Minibinder mutations against a Prevotella methyltransferase

The target is methylated-DNA--[protein]-cysteine S-methyltransferase from Prevotella.

Target sequence: MRLLNAECIIAPSAVLEETKKELDEYFAGKRHTFEIPLHPVGTDFQKQVWQALLEIPYGETRTYKEIAQKINKMKGIRAVAQAIGANGISILIPCHRVIGTNRSLTGYAGGIEAKRLLLNIECQNTPYD

Starting binder, the first reference: QEELDRADQLATVIFFMLYSHVKLAKYAGDKDDKAKVELSLDIFVADLINFIKPSSKETLEAVIKALEEFVKNPENSEVAKKLLDEVKEILKSR

Computed backbone of the complex, before any changes:
């Protein structure tokens, strides 16, 4: 019973304490990047996309087209959107910083409400509302 | 090649997402428990599925057992049942 009970999890307690600390700092607006040693599983293309997401600065956004242009225009915007939606570690890999003008390419990574709330945390001095 | 124990990664990802759920729900306000659950469980469900899908049969079975305990909490039951069904379908299709 390891997966949903933190007291029973074999993961090192130091990693869990660091994870808690970094999340507390992020939601307080005091942390802009994470240093938690998590490695998403995926294809080489997916990892290329996720690396591009990690390069979006805190408080900034990019369009799906901009991400596609940054990494490989031969793959096209649809494949990029699918890879963003396949993100297994939301917040840590900041898929919420990608916004689209083409709603047919939206993948679910916590929905529009969660995205809006996360962007508001990152732009506390200049809220999006 | 990877040095990280898969169980340790899963445990850390689960903790990351559950703790994020608590923080995000508090940020959104406490008066609408259903909205807080939906906001965080949507992220949790999508992330967990993406993270576990390449996992072994044994790992998927462990996830199912953990989700069956999670579903027993009424506050988690609606979305967690759907995730449980999705993980069972992944396992069954193998």
């Amino acid at each position: 019973m390891r997966l949903l009970n933190a007291e029973c999890i074999i993961a090192p307690s130091a990693v869990l304490e660091e994870t808690k600390k970094e999340l507390d700092e992020y939601f307080a607006g005091k942390r802009h990047t994470f240093e938690i040693p998590l490695h998403p599983v995926g294809t080489d293309f997916q990892k290329q996309v996720w690396q591009a997401l990690l390069e979006i600065p805190y408080g900034e956004t990019r369009t799906y087209k901009e991400i596609a242009q940054k990494i490989n225009k031969m793959k096209g915007i649809r494949a990029v959107a699918q890879a963003i939606g396949a993100n297994g570690i939301s917040i840590l890999i900041p898929c919420h910083r990608v916004i689209g003008t083409n709603r047919s390419l939206t993948g679910y990574a916590g929905g529009i409400e969660a995205k809006r709330l996360l962007l508001n945390i990152e732009c506390q001095n200049t809220p999006y509302d | 090649q990877e040095e990280l124990d898969r169980a340790d990664q899963l445990a850390t990802v689960i903790f990351f997402m559950l703790y994020s759920h608590v923080k995000l729900a508090k940020y959104a306000g406490d008066k609408d428990d259903k909205a807080k659950v939906e906001l965080s469980l949507d992220i949790f469900v999508a992330d967990l599925i993406n993270f576990i899908k390449p996992s072994s049969k044994e790992t998927l079975e462990a996830v199912i057992k953990a989700l069956e305990e999670f579903v027993k909490n009424p506050e988690n039951s609606e979305v967690a049942k759907k995730l449980l069904d999705e993980v069972k379908e992944i396992l069954k299709s193998r």

All structures and outcomes here are predicted by a model, and none has been checked by experiment.

1. Q: What does D8N/Q9R/K23E/P54T do? Binder Gln9 hydrogen-bonds to the backbone of target His39, and binder Lys23 forms a salt bridge with target Asp24. The other two positions only graze the target. A: By the model, this mutant is far less likely to bind, with no reliable placement. Putting a negative charge beside target Asp24 is a plausible cause, though the other mutations may contribute.

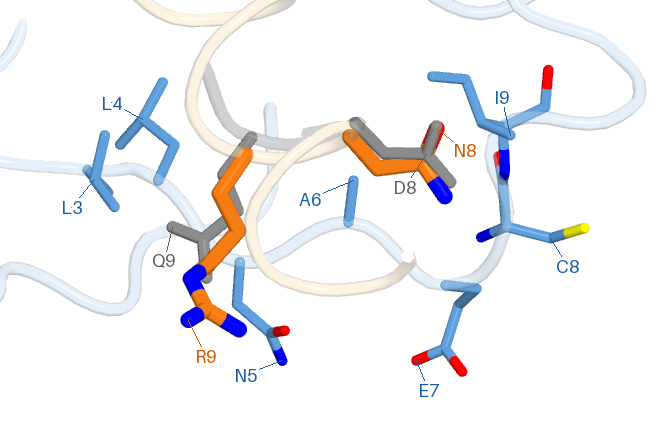
Q9R and D8N with target residues Leu3 to Ile9, showing old side chains in gray, new ones in orange and the target in blue. The close-ups each come from a single predicted structure, whose polar contacts are dashed; some don't hold up in repeat predictions, and the text doesn't count them.

2. Q: How does D8I/L10V/L39Y/F51M fare? Binder Asp8 brushes target Ile10 and Pro12, Leu39 rests on target Glu113 and Ala114, Phe51 makes only glancing contact, and Leu10 has no lasting partner. A: The model finds it more likely to bind, and it becomes the reference. The binder shifts, bringing its Ile8 against target Pro12 and its Val13 against target Ile89, while the other new side chains make no stable contact. A nonpolar residue may suit the proline ring better than aspartate, but its effect is not isolated.

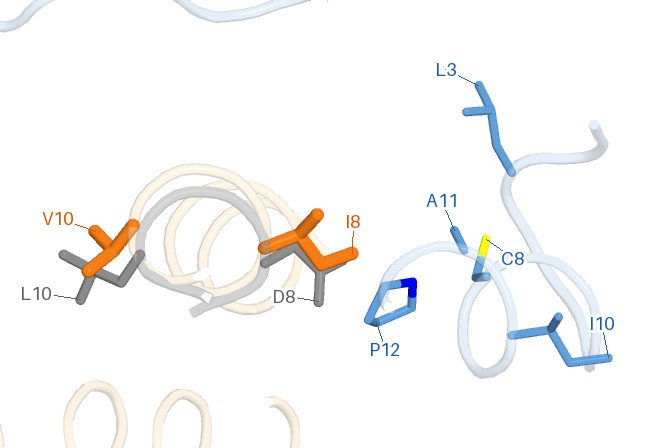
D8I and L10V with target Leu3, Cys8, Ile10, Ala11 and Pro12.

3. Q: What follows from S20T/D33K? Ser20, in the binder's first helix, touches target Leu23, while Asp33, in its second, lies near the like-charged target Glu113. A: Binding is far less likely by the model, which cannot place the mutant with confidence. Since lysine should ease the charge repulsion, suspicion falls on threonine, whose extra methyl may crowd the interface.

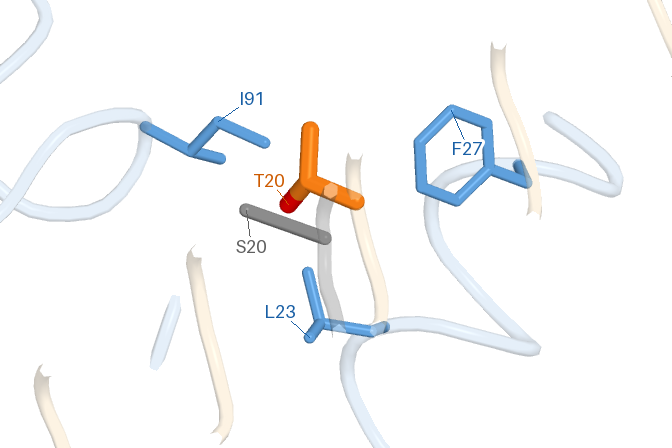
S20T with target Leu23, Phe27 and Ile91.

4. Q: What about V13I/D33K? Binder Val13 sits against target Leu38 and Ile89, and binder Asp33 still faces target Glu113. A: This pair is more likely to bind, by the model, and is carried forward. Binder Ile13 keeps the same nonpolar partners, perhaps filling the space better, and Lys33 forms a salt bridge with target Glu113. Either could account for the gain. Because D33K is tolerated here, S20T is the probable culprit in the previous mutant.

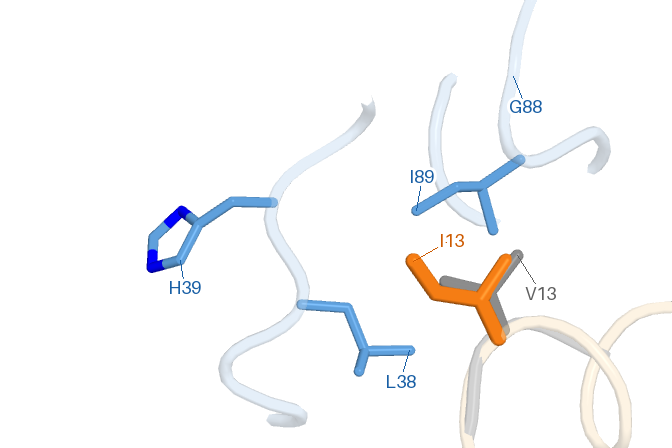
V13I with target Leu38, His39, Gly88 and Ile89.

5. Q: What happens with F16L/Y27P/E69M? Binder Phe16 nestles among target Thr19, Leu23, Phe34, Ile36, Ile89, Ile91 and Leu92. Binder Tyr27 meets target Leu117, Ile121 and the Phe27 backbone, and binder Glu69 touches target Ser13. A: The modelled chance of binding falls sharply, and no dependable pose emerges. Leucine may underfill the hydrophobic pocket, while proline could disrupt the first helix.

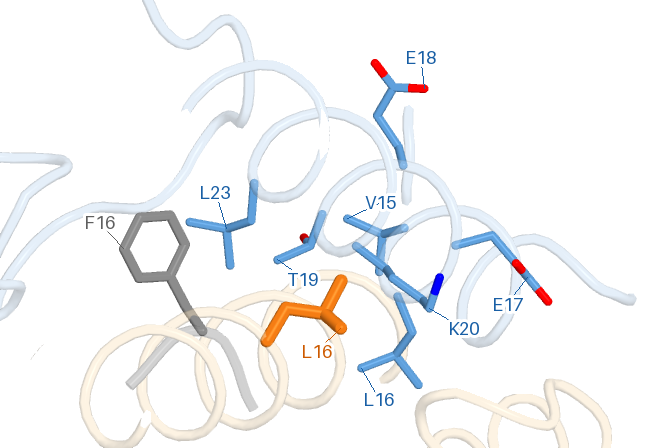
F16L, overlaid on the reference pose, with target Val15 to Lys20 and Leu23.

6. Q: How does I13R/F16Y/Y27S/F70L compare? Binder Ile13 lies on target Leu38 and Ile89, Phe16 fills the pocket, and Tyr27 covers target Leu117 and Ile121. Phe70, in the binder's third helix, leans on target Leu16, Glu17 and Lys20. A: It is much less likely to bind, according to the model, and its position is uncertain. Arginine and tyrosine bring a charge and a hydroxyl to greasy surfaces, which is probably costly, but the blame cannot be divided among the mutations.

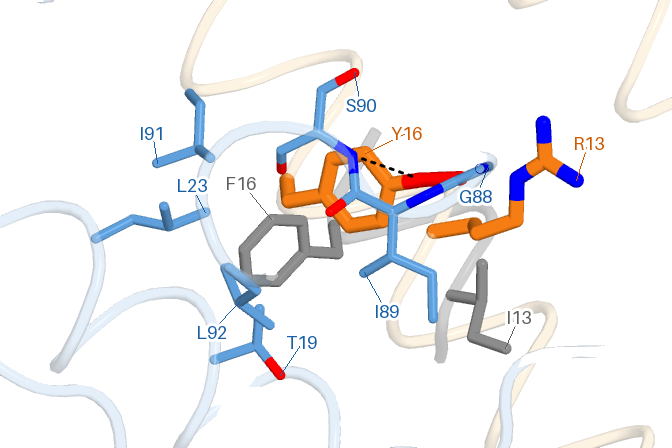
F16Y and I13R with target Thr19, Leu23 and Gly88 to Leu92.

7. Q: What comes of F16M/Y27F/F44W/F70R? Binder Phe16, Tyr27 and Phe70 have the contacts just described, and binder Phe44 touches target Gly88. A: The model rates binding far less likely and settles on no pose. Methionine is nonpolar but flexible, and may be a poor substitute for a flat ring in the pocket. The changes at 44 and 70 could also hurt.

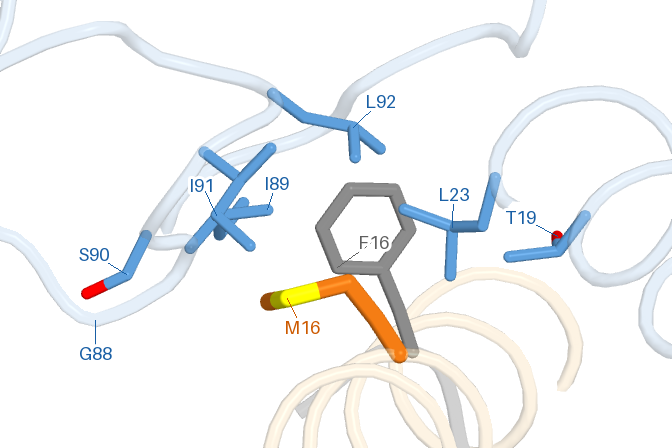
F16M with target Thr19, Leu23 and Gly88 to Leu92.

8. Q: What is the effect of I8W/Y27K/K33H/L67I? Binder Ile8 touches target Leu4 and Pro12, Tyr27 covers target Leu117 and Ile121, Lys33 pairs with target Glu113, and Leu67 skims target Leu16. A: The predicted likelihood of binding is about the same, so the reference stays. In a shifted pose, binder Trp8 meets target Pro12 and Leu16, Lys27 lies along target Phe27 and Ile121, and His33 touches target Glu113 without a salt bridge. These positions seem adaptable, although gains and losses might be cancelling.

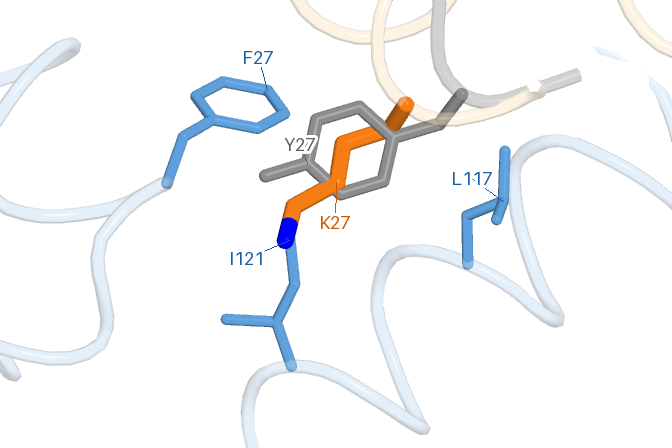
Y27K with target Phe27, Leu117 and Ile121.

9. Q: Where does T12I/F16M/L24I/F70Y lead? Binder Thr12 contacts target Val15, Leu16 and Leu38, and Leu24 contacts target Phe27, Leu117 and Leu118. Binder Phe16 occupies the pocket, with Phe70 against target Leu16, Glu17 and Lys20. A: This mutant is far less likely to bind, by the model, and has no trustworthy placement. All the new side chains are largely nonpolar, which suggests that shape matters as well as hydrophobicity.

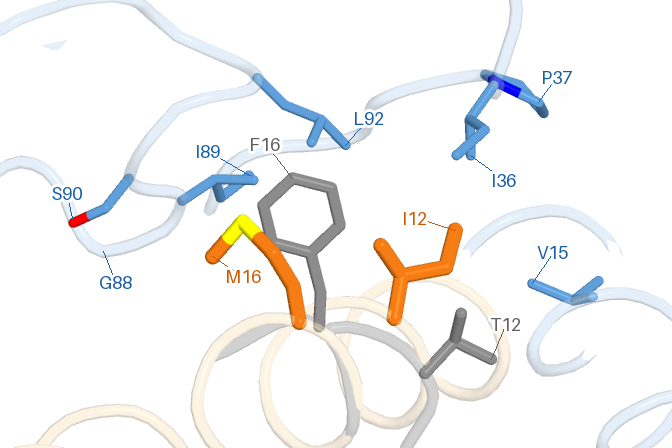
F16M and T12I with target Val15, Ile36, Pro37, Gly88, Ile89, Ser90 and Leu92.

10. Q: What does S20K/F44V/L67M/F70L bring? Binder Ser20 adjoins target Leu23 and Phe27, Phe44 touches target Gly88, and Leu67 and Phe70 lie by target Leu16, the former only loosely. A: Predicted binding becomes far less likely, with no clear pose. A long, charged lysine probably fits badly where serine sits, in keeping with the suspected crowding by threonine. Losing the ring at 70 is another candidate.

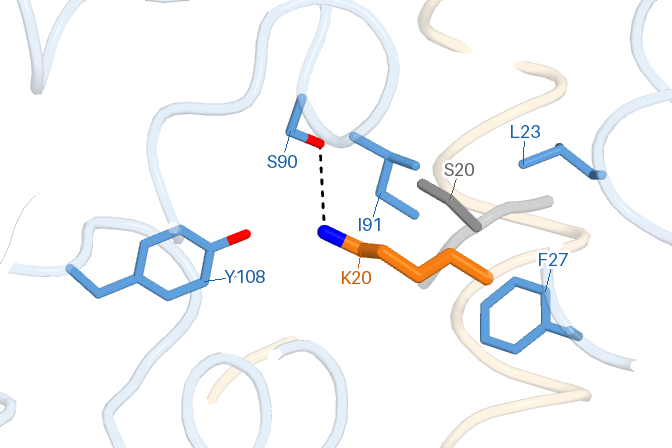
S20K with target Leu23, Phe27, Ser90, Ile91 and Tyr108.

11. Q: How does H21M/F44M/I49P turn out? Binder Phe44 touches target Gly88, whereas His21 and Ile49 have no regular target partner. A: By the model it is more likely to bind, and it takes over as the reference. Binder Met21 just reaches target Gly110, while Met44 and Pro49 make no lasting contact. Elsewhere, binder Leu4, Ile8 and Ala28 gain contacts with target Pro12, Val15 and Leu117 respectively, and the salt bridge to target Glu113 disappears. The mutated residues' own contacts do not explain the improvement.

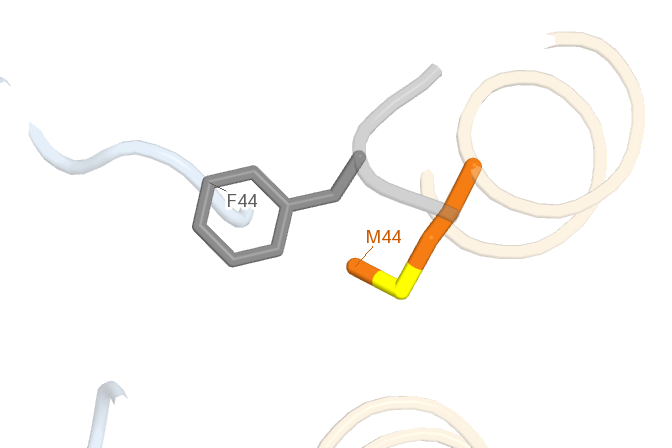
F44M, with the old binder overlaid on the new pose and no target residue near enough to draw.

12. Q: What does K36E/T59V do? Binder Lys36 rests against target Glu113, and binder Thr59 has no consistent contact. A: The model sees it as about equally likely to bind, and it is not kept. Binder Glu36 still touches target Glu113 despite their like charges, and Val59 remains without a partner. Solvent may soften the repulsion, or a new contact between binder Val37 and target Glu113 may offset it.

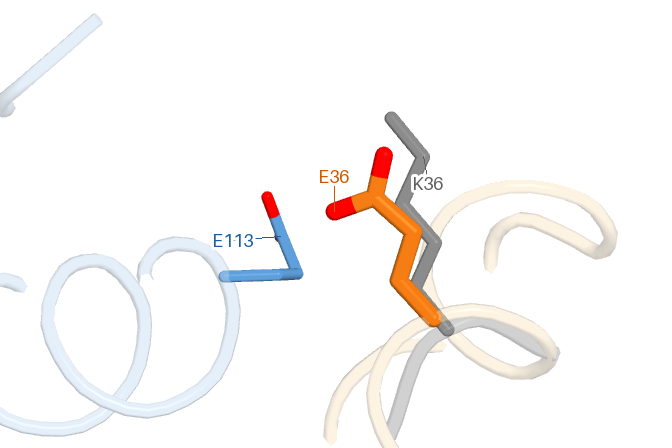
K36E with target Glu113.

13. Q: What about M17L/A28K/K33I/E75Q? Binder Ala28 sits on target Leu117 and Lys33 on target Glu113, while Met17 and Glu75 graze target Gly88 and Lys20 respectively. A: Binding is much less likely in the model, which finds no convincing arrangement. Lysine may be too bulky for the alanine's spot, and isoleucine offers a glutamate no polar partner, but neither is tested alone.

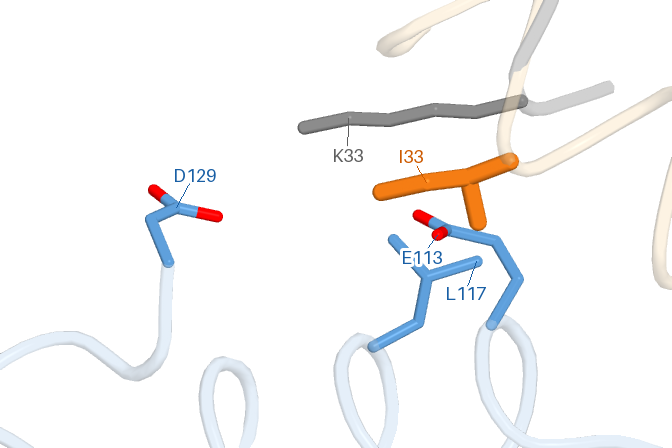
K33I, overlaid on the reference pose, with target Glu113, Leu117 and Asp129.

14. Q: What results from Y27L/N76L? Binder Tyr27 touches target Ile121, and Asn76, in a binder loop, hydrogen-bonds to target Glu17. A: The modelled likelihood of binding hardly moves, and the reference stands. Binder Leu27 lies against target Phe27 instead, and Leu76 loses the hydrogen bond. Neither the tyrosine nor that bond appears essential.

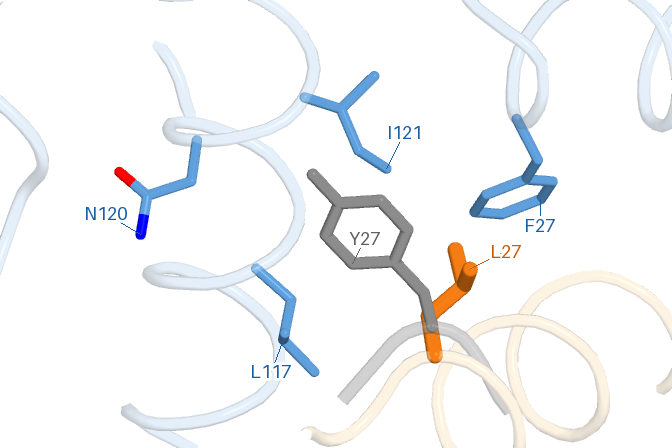
Y27L with target Phe27, Leu117, Asn120 and Ile121.

15. Q: How does L67Q/F70Y fare? Binder Leu67 skims target Leu16, and Phe70 lies across target Leu16, Glu17 and Lys20. A: The model makes this mutant far less likely to bind. Binder Gln67 still skims target Leu16, but Tyr70 trades target Lys20 for Ser13, and binder Asn76 loses its bond to target Glu17. These modest changes do not fully explain the drop. The hydroxyl may displace the ring, or glutamine may unsettle the third helix.

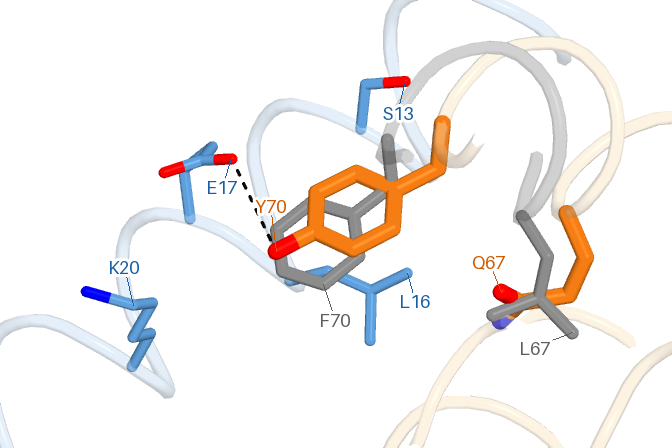
F70Y and L67Q with target Ser13, Leu16, Glu17 and Lys20.

16. Q: What happens with Y19F/Y27N/F70K? Binder Tyr19 lies along target Lys20 and Leu23 and hydrogen-bonds to target Asp24. Binder Tyr27 touches target Ile121, and Phe70 spans target Leu16, Glu17 and Lys20. A: Its predicted chance of binding is far lower, and no pose is credible. Phenylalanine cannot make the bond to target Asp24, and lysine at 70 gives up the ring, so either loss may matter.

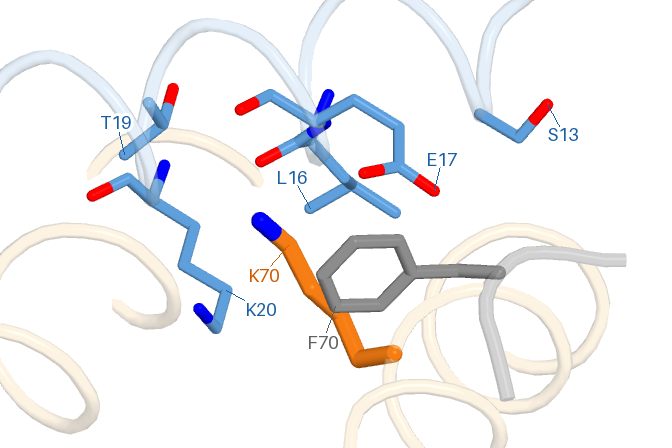
F70K, overlaid on the reference pose, with target Ser13, Leu16, Glu17, Thr19 and Lys20.

17. Q: What does F16I/S20T do? Binder Phe16 fills the hydrophobic pocket, and Ser20, a helical turn away, touches target Phe27. A: This mutant is far less likely to bind, by the model. Binder Ile16 retains only target Thr19 and Leu92, Thr20 meets target Ile91, and Ile13 loses target Leu38. An underfilled pocket is a likely reason, though S20T is already suspect.

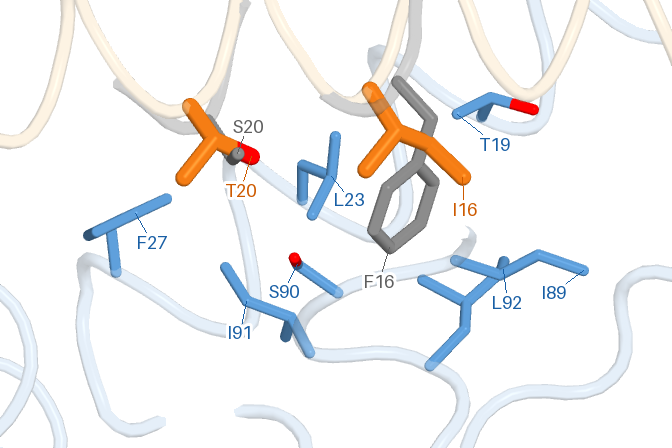
F16I and S20T with target Thr19, Leu23, Phe27 and Ile89 to Leu92.

The best design is mutant 11, which carries D8I/L10V/V13I/H21M/D33K/L39Y/F44M/I49P/F51M. By the model it is far more likely to bind than the starting design, and its interface is predicted with confidence.

Final binder: QEELDRAIQVATIIFFMLYSMVKLAKYAGDKDKKAKVEYSLDIMVADLPNMIKPSSKETLEAVIKALEEFVKNPENSEVAKKLLDEVKEILKSR

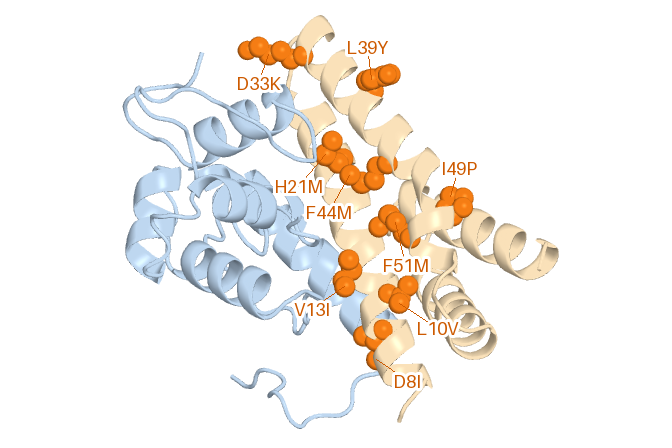
The final complex, with the target pale blue, the binder pale orange and side chains that differ from the start as orange spheres.

The predictions favor a binder whose first helix places Phe16 in the pocket around target Leu23, Phe34, Ile36, Ile89, Ile91 and Leu92. Binder Thr12 and Ile13 cover target Leu38, Phe15 lies along target Leu16, Thr19 and Lys20, and Leu24 meets target Phe27, Leu117 and Leu118. Polar contacts complete this face, with binder Tyr19 and Lys23 engaging target Asp24 and Gln9 bonding to the target backbone at Pro37 and His39. From the third helix, binder Phe70 covers target Leu16, Glu17 and Lys20.

They also favor a nonpolar residue at binder position 8 and small ones at 20 and 28. Lysine at 33 suits target Glu113, though its salt bridge seems dispensable, and positions 27, 36 and 76 allow some variety. The changes to avoid are replacing binder Phe16 or Phe70, enlarging Ser20, and putting an acid opposite target Asp24. Every mutant containing one of these is predicted to be far less likely to bind, although each also carries other mutations.